# Fitting a nanobody to a Pseudomonas phage tail protein

A tyrosine on a helix of the target, a phage tail protein from Pseudomonas, sits where the first two binding loops of our nanobody meet. Around it lies a mostly helical site of aromatic rings, methionines and glutamates. Every structure and binding outcome described here comes from computation, and none from measurement.

The target sequence is: MDVKALRVAAITLREKLEIYKRCDPDASILFLQLEGLLSRAEQGQITEMVEPRDIPGYKLFTETRLQSYKDLEAAYTDFYMELIEGRETEAYKMLAAKMAKG

The starting nanobody, of 121 residues, is: QVQLQESGGGLVQPGGSLRLSCAASGFDIEYYLLYWVRQAPEKGLEWVSVIFGPLGKKYYADSVKGRFTVSRDNAKNTLYLQMNSLKPEDAAQYYCAKDERISPGRYRAVRGQGTQVTVSS

Here is the predicted structure of the unmutated complex.
């Protein structure tokens, strides 16, 4: 677990949620779903990979207009990727290699 | 036990279409990164497409963009690759894959047996 990268992603995601929850009640629901996980990540308390099925919030994105907030979606995706140690997967390495080719 | 089984390959003419299926068992595809790779004779494994995690974001190799579409049916636990405007260079054994954690920070691809796509006039 890259605890520092996870902390940065958690801080970024919390910042976006604080903005959007002021005007979208679905963002407030997403914040409530994630609050415990965000707090643990920010305090460096998550040291093991989190199982994808245990990470809340993805259905809320697909079932509401939250996907239209591209910066919120990107912040959630980055946080999710750090939680699952996604940068260590073969899928990510292949995608990252393609992007670096530029 | 994680298992993947590819199907839907076959012989088509250039410009034709095929839909590949990847039936998954032992896990719910909704939660995981799933991807298509292919291997042509005398070539290494080439990444084709990935459907990313729970948000379903899709990425494609430049060589297939605009022609191939990855999708999934979570109720059937099945991943699809719709291949349109097929070219001879698309002929390959196609595999679907999932990364499986073997230890902290270490992952390995799990693949099925593959399905053959042949494109010839």

Residues are numbered sequentially along each chain, without an antibody numbering scheme. At the start, the binder's CDR1 loop lies against target Pro52, Arg53 and that tyrosine, Tyr58. CDR2 covers target Tyr58, Phe61, Tyr76 and Tyr80, CDR3 faces an acidic region around Glu85 and Glu90, and the framework rests on Met94 and Leu95. Each candidate makes one edit to the template, meaning the best design so far, and is compared with it.

## CDR3 and the target's glutamates

Should we expect editing binder Arg101 to Tyr to leave binding intact, or change it? The prediction is a large change for the better. The arginine forms salt bridges with target Glu48 and Glu85 and rests against Met49. The tyrosine gives up those bridges, keeps Met49, and both lies against Glu85 and hydrogen-bonds to it.

Elsewhere, binder Tyr32 gains a hydrogen bond to target Glu51, binder Leu33 meets target Tyr80, and the backbone of binder Leu55 bonds to target Gln67, while binder Phe52 leaves target Thr77. A ring that offers both packing and a hydroxyl may suit this spot better than a flexible, charged chain. This candidate becomes the template.

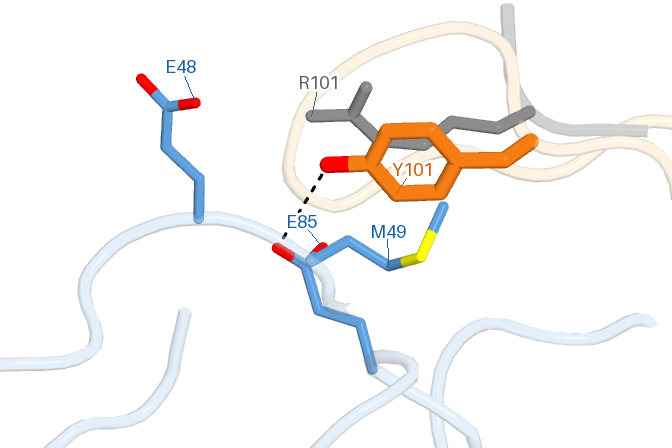
Binder Arg101 to Tyr, with the old side chain in gray, the new one in orange, and target Glu48, Met49 and Glu85 in blue. Throughout, dashed lines are the polar contacts of just the one model drawn; the description keeps to bonds found in a majority of the models.

Is binder Ala109 to Ser an edit that gains affinity? No, predicted affinity is about the same. Either side chain only grazes target Glu90, so the added hydroxyl seems to have little to work with. The backbone bond from binder Leu55 to target Gln67 disappears at no evident cost. The template keeps Ala109.

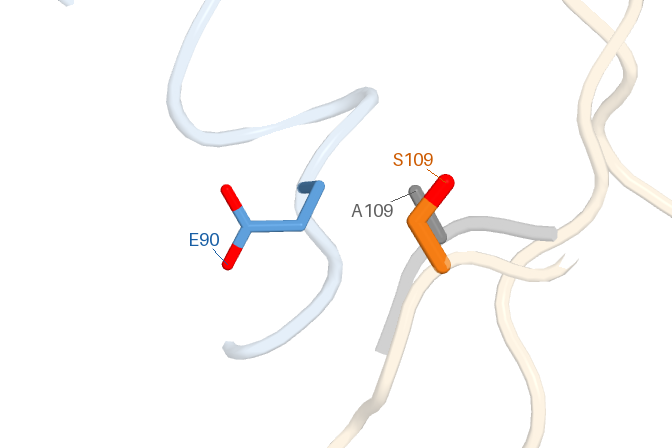
Binder Ala109 to Ser, beside target Glu90.

What's the likely effect of binder Asp99 to Asn? Likely a large loss in predicted binding. The aspartate sits against target Thr89 and Glu90 and hydrogen-bonds to the backbone of Glu90 and Ala91. Asparagine loses the Ala91 bond and the packing against Glu90, and binder Leu33 and Leu55 let go of target Tyr80 and Gln67, respectively.

Target Glu90 and Ala91 begin a stretch of helix, where backbone NH groups are typically free and welcome a negative charge. A neutral amide is probably a poor substitute there, despite its similar size. Asp99 stays.

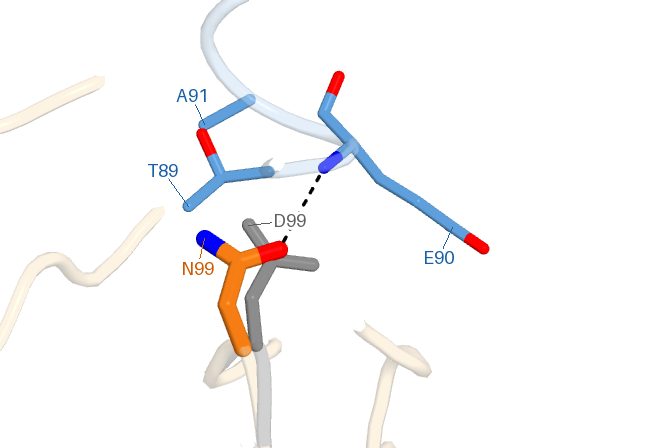
Binder Asp99 to Asn, with target Thr89, Glu90 and Ala91.

Does binder Asp99 to Gln favor or disfavor binding? It strongly disfavors binding in the model. Glutamine still touches target Thr89 and Glu90 and bonds to the Glu90 backbone, but it too lacks the charge and misses Ala91. Binder Leu33 and Leu55 also lose contacts. A new hydrogen bond from binder Tyr35 to target Glu90 and a salt bridge from binder Lys57 to target Glu73 do not make up the difference, and the edit is dropped.

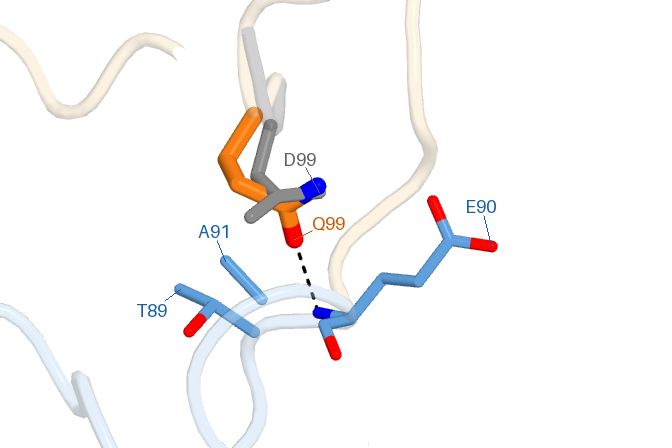
Binder Asp99 to Gln, with target Thr89, Glu90 and Ala91.

## The aromatic patch under CDR1 and CDR2

After binder Gly53 to Ile, does binding go down? No, it is predicted to stay level. Glycine hardly reaches target Tyr80, whereas isoleucine settles against both Tyr80 and Ile84. Its neighbors shift too: binder Pro54 gains target Tyr76 and Thr77, binder Leu33 trades target Tyr80 and Met81 for Thr89, and binder Tyr31 loses its backbone bond to target Tyr80. Gains and losses plausibly cancel, and the template keeps its glycine.

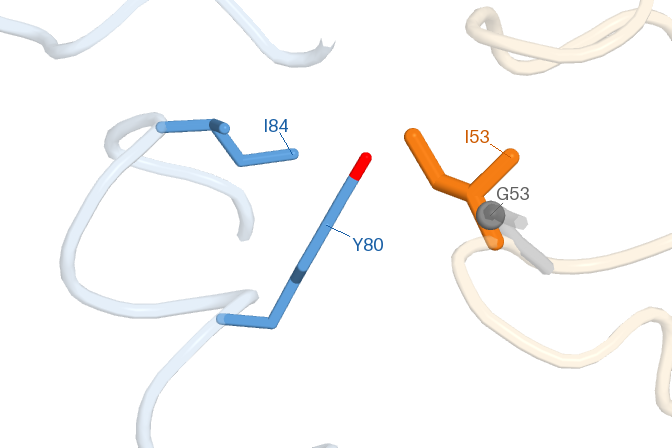
Binder Gly53 to Ile, with target Tyr80 and Ile84.

Will binder Tyr31 to Trp leave binding intact, or change it? We should expect a change for the worse. Both rings lie against target Pro52, Arg53 and Tyr58, and the backbone bond to target Tyr80 survives. Tryptophan lacks the tyrosine's hydrogen bond to target Tyr58, and nearby binder Tyr32 and Leu33 part from target Glu51 and Tyr80. The broad, rigid indole may fit awkwardly in CDR1. The template keeps Tyr31.

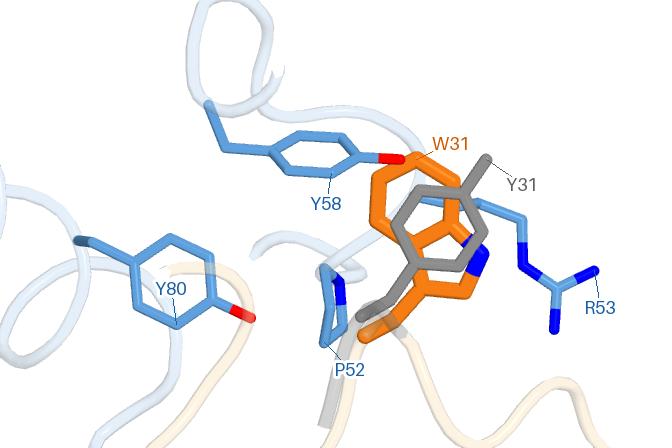
Binder Tyr31 to Trp, with target Pro52, Arg53, Tyr58 and Tyr80.

Does binder Leu55 to Tyr raise affinity? No, it reduces predicted affinity. Leucine nestles among target Tyr58, Phe61 and Tyr76, with its backbone bonded to Gln67. Of those rings, tyrosine keeps only Phe61, and it loses the backbone bond. It instead leans on target Gln67 and Glu73 and hydrogen-bonds to Thr77. The hydroxyl's need for a polar partner may draw it away from the aromatic cluster, and Leu55 is retained.

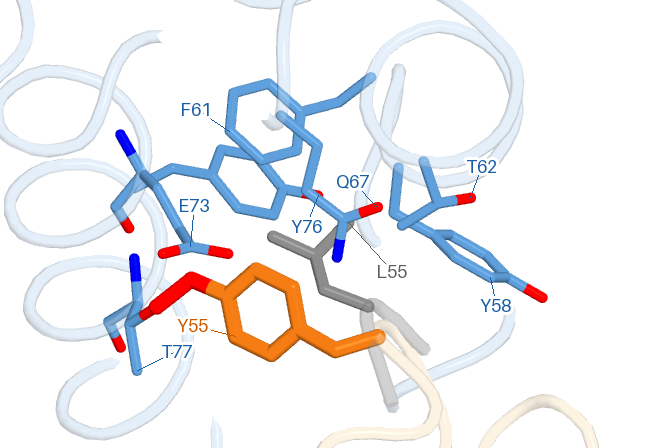
Binder Leu55 to Tyr, with target Tyr58, Phe61, Thr62, Gln67, Glu73, Tyr76 and Thr77.

## The CDR3 rim and the surface around target Tyr58

What is binder Ala109 to Tyr likely to do? The model points to a loss in binding. Like alanine and serine, tyrosine only brushes target Glu90, so the local contacts do not explain the result. Farther off, binder Leu33 loses target Tyr80 and Met81, and binder Leu55 loses its bond to target Gln67, which could reflect an indirect effect of the added bulk. The edit is set aside.

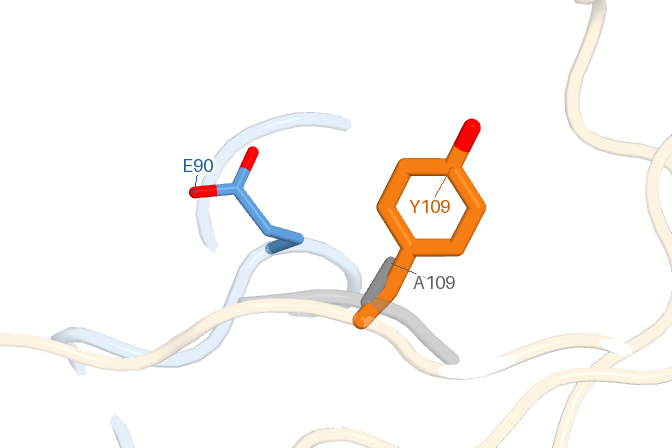
Binder Ala109 to Tyr, beside target Glu90.

Is binding favored or disfavored by binder Tyr31 to Val? Neither, according to the prediction. Valine still reaches target Pro52, Arg53 and Tyr58 and preserves the backbone bond to Tyr80. Target Tyr58 loses its hydrogen bonds with binder residues 30 and 31, along with its contact with binder Leu55. Since this is tolerated, a missing hydrogen bond alone is unlikely to explain the tryptophan result. The template is unchanged.

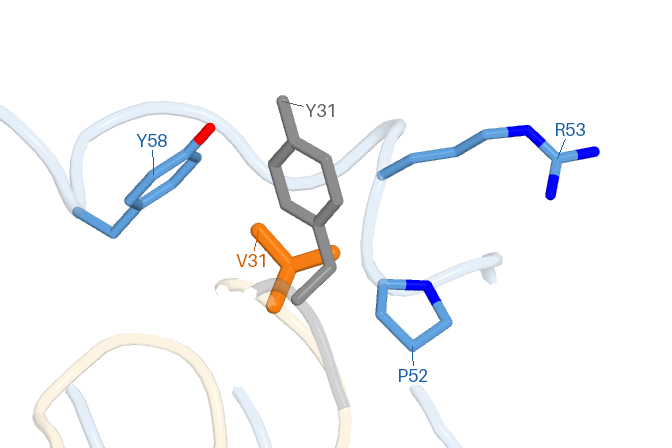
Binder Tyr31 to Val, with target Pro52, Arg53 and Tyr58.

Does binding fall after binder Arg106 to Phe? Yes, predicted binding goes down. The arginine only skims target Glu85, and phenylalanine finds no lasting partner. Contacts shift elsewhere, with binder Tyr31 leaving target Pro52 and binder Val50 meeting target Leu95, among others. A positive charge here may help near the acidic surface, or the arginine may support the loop's shape, but the contacts establish neither. Arg106 stays.

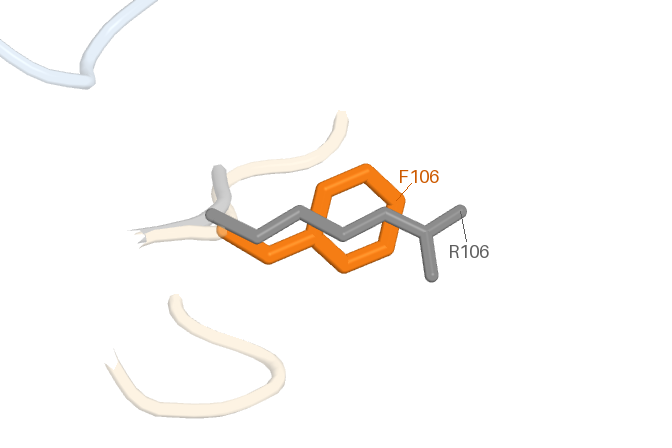
Binder Arg106 to Phe, with no target residue near enough to draw.

Should we expect binder Ser103 to Lys to alter binding? No, it is predicted to leave binding intact. Serine makes only glancing contact with target Glu85, lysine holds on to nothing, and the rest of the interface is undisturbed. Simply adding positive charge near an acidic region appears insufficient, and the template keeps Ser103.

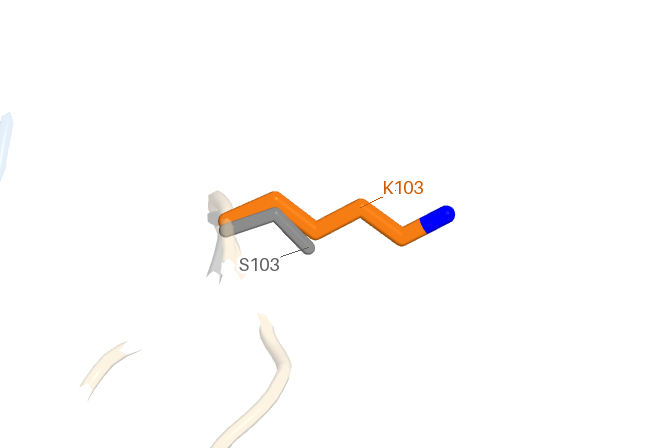
Binder Ser103 to Lys, with no target residue near enough to draw.

Is binder Leu55 to Phe a gain in affinity? No, computed affinity is essentially unchanged. Phenylalanine keeps target Tyr58, Phe61 and Tyr76 and adds Glu73, though the backbone bond to Gln67 goes. Among other shifts, binder Asp28 gains a salt bridge with target Arg53, while binder Tyr31 and Leu33 lose some packing. A ring evidently fits at position 55, which points to the hydroxyl as tyrosine's likely problem. The template keeps leucine.

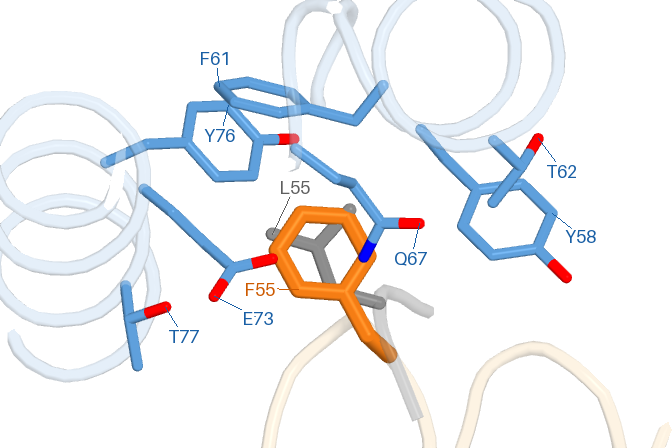
Binder Leu55 to Phe, with target Tyr58, Phe61, Thr62, Gln67, Glu73, Tyr76 and Thr77.

What's the likely effect of binder Pro104 to Arg? Likely no real change in modelled binding. Proline sits at the fringe of target Glu85, and arginine makes only marginal contact with target Glu85 and Met1. Binder Leu33 picks up target Ala91. As at position 103, the new charge forms no salt bridge, and the edit is not carried forward.

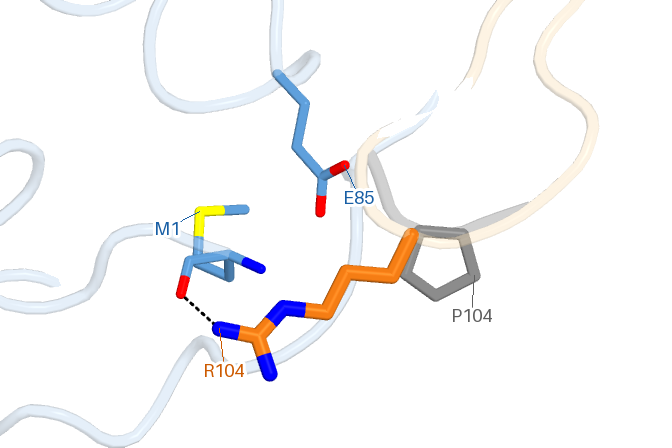
Binder Pro104 to Arg, with target Met1 and Glu85.

Does binder Glu30 to Ser help or hinder binding? It is predicted to do neither. Glutamate touches target Tyr58 and hydrogen-bonds to it, while serine keeps only the touch. Binder Leu33 again reaches target Ala91. Together with the valine candidate, this suggests that hydrogen bonds to target Tyr58 are dispensable. Glu30 remains in the template.

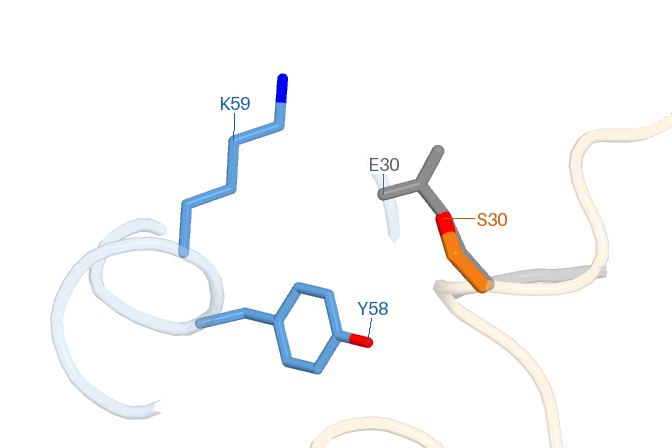
Binder Glu30 to Ser, with target Tyr58 and Lys59.

## The helices bearing target Glu73, Glu90 and Pro52

After binder Lys57 to Ile, does binding go down? No, predicted binding goes up instead. In the template, this CDR2 lysine has no stable target contact, whereas isoleucine rests against target Glu73. Binder Leu33, Val50 and Phe52 also gain target Ala91, Leu95 and Thr77, respectively, although binder Tyr32 loses target Glu51 and binder Leu33 loses target Tyr80.

Glutamate has a nonpolar stem as well as a charged tip, and a compact hydrophobic side chain may use that surface better than a mobile lysine. This candidate becomes the template, carrying both Tyr101 and Ile57.

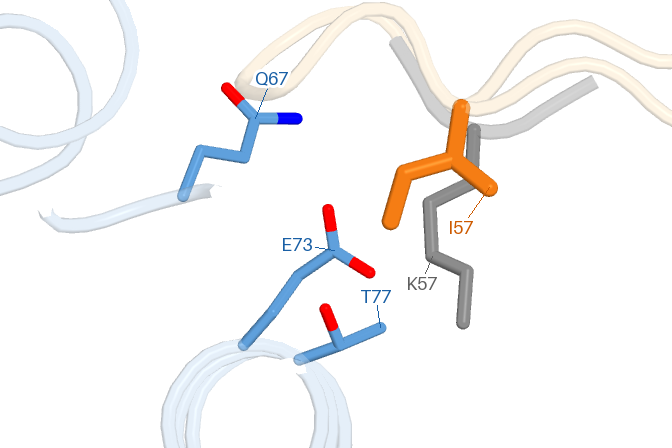
Binder Lys57 to Ile, with target Gln67, Glu73 and Thr77.

Should binder Asp99 to Glu leave binding intact, or change it? The prediction is a large change for the worse. Glutamate keeps the charge, the packing against target Thr89 and Glu90, and the bonds to the backbone of Glu90 and Ala91, so its own contacts do not explain the loss.

Elsewhere, binder Leu33, Tyr35 and Leu55 lose target Met81, Met94 and Gln67, respectively, while binder Tyr32 regains target Glu51. Perhaps the longer side chain reaches the same backbone only by unsettling its surroundings. Read alongside asparagine and glutamine, this suggests that both charge and length matter. The template keeps Asp99.

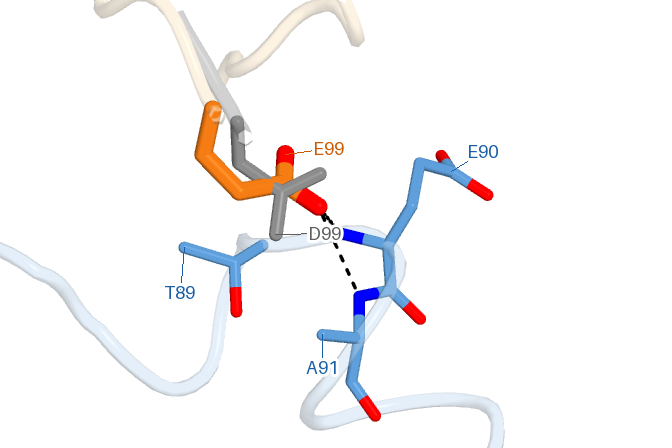
Binder Asp99 to Glu, with target Thr89, Glu90 and Ala91.

Does binder Tyr31 to Arg improve affinity? No, predicted affinity holds about steady. Arginine preserves the contacts with target Pro52, Arg53 and Tyr58 and the backbone bond to Tyr80. It adds hydrogen bonds to target Tyr58 and the Pro52 backbone, and binder Glu30 forms a salt bridge with target Lys59. Such polar bonds may only repay the cost of shedding water and fixing a flexible chain in place. Tyr31 stays.

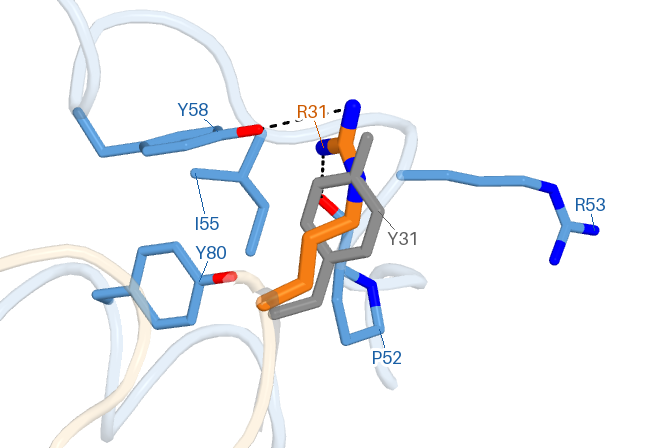
Binder Tyr31 to Arg, with target Pro52, Arg53, Ile55, Tyr58 and Tyr80.

## The whole interface

The best design combines Arg101 to Tyr with Lys57 to Ile. It is predicted to bind far better than the starting nanobody, and its interface is modelled with confidence.

Its sequence is: QVQLQESGGGLVQPGGSLRLSCAASGFDIEYYLLYWVRQAPEKGLEWVSVIFGPLGIKYYADSVKGRFTVSRDNAKNTLYLQMNSLKPEDAAQYYCAKDEYISPGRYRAVRGQGTQVTVSS

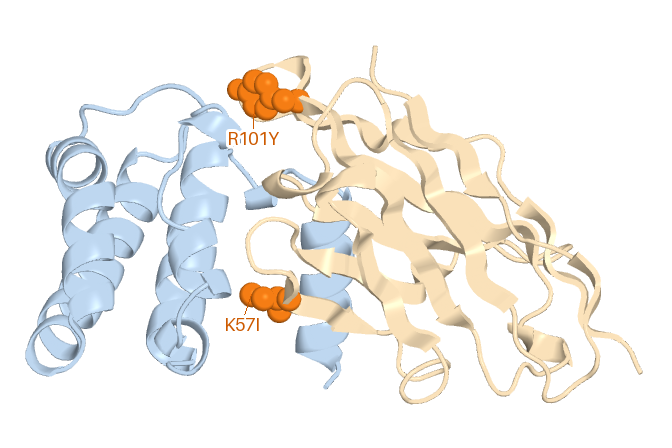
The whole final complex, with the target in pale blue, the binder in pale orange, and the edited side chains Ile57 and Tyr101 as orange spheres.

In CDR3, the predictions favor aspartate at binder position 99, a short acidic side chain against the backbone of target Glu90 and Ala91. At 101 they favor tyrosine over arginine, packed against target Met49 and Glu85 and hydrogen-bonded to the latter. In CDR2, they favor isoleucine over lysine at 57, beside target Glu73, and nonpolar leucine or phenylalanine at 55, among target Tyr58, Phe61 and Tyr76. Binder position 31 is more forgiving, with tyrosine, valine and arginine all covering target Pro52, Arg53 and Tyr58. Binder Tyr35, Val37 and Trp47 lie against target Met94, though no candidate tests them.

The predictions argue most strongly against replacing binder Asp99, even with a close relative. They also disfavor tryptophan at 31, tyrosine at 55 or 109, and phenylalanine in place of Arg106, and they show no reward for positive charge at 103 or 104. Although this site is rich in glutamates, the predicted gains come from uncharged side chains that fit snugly against them.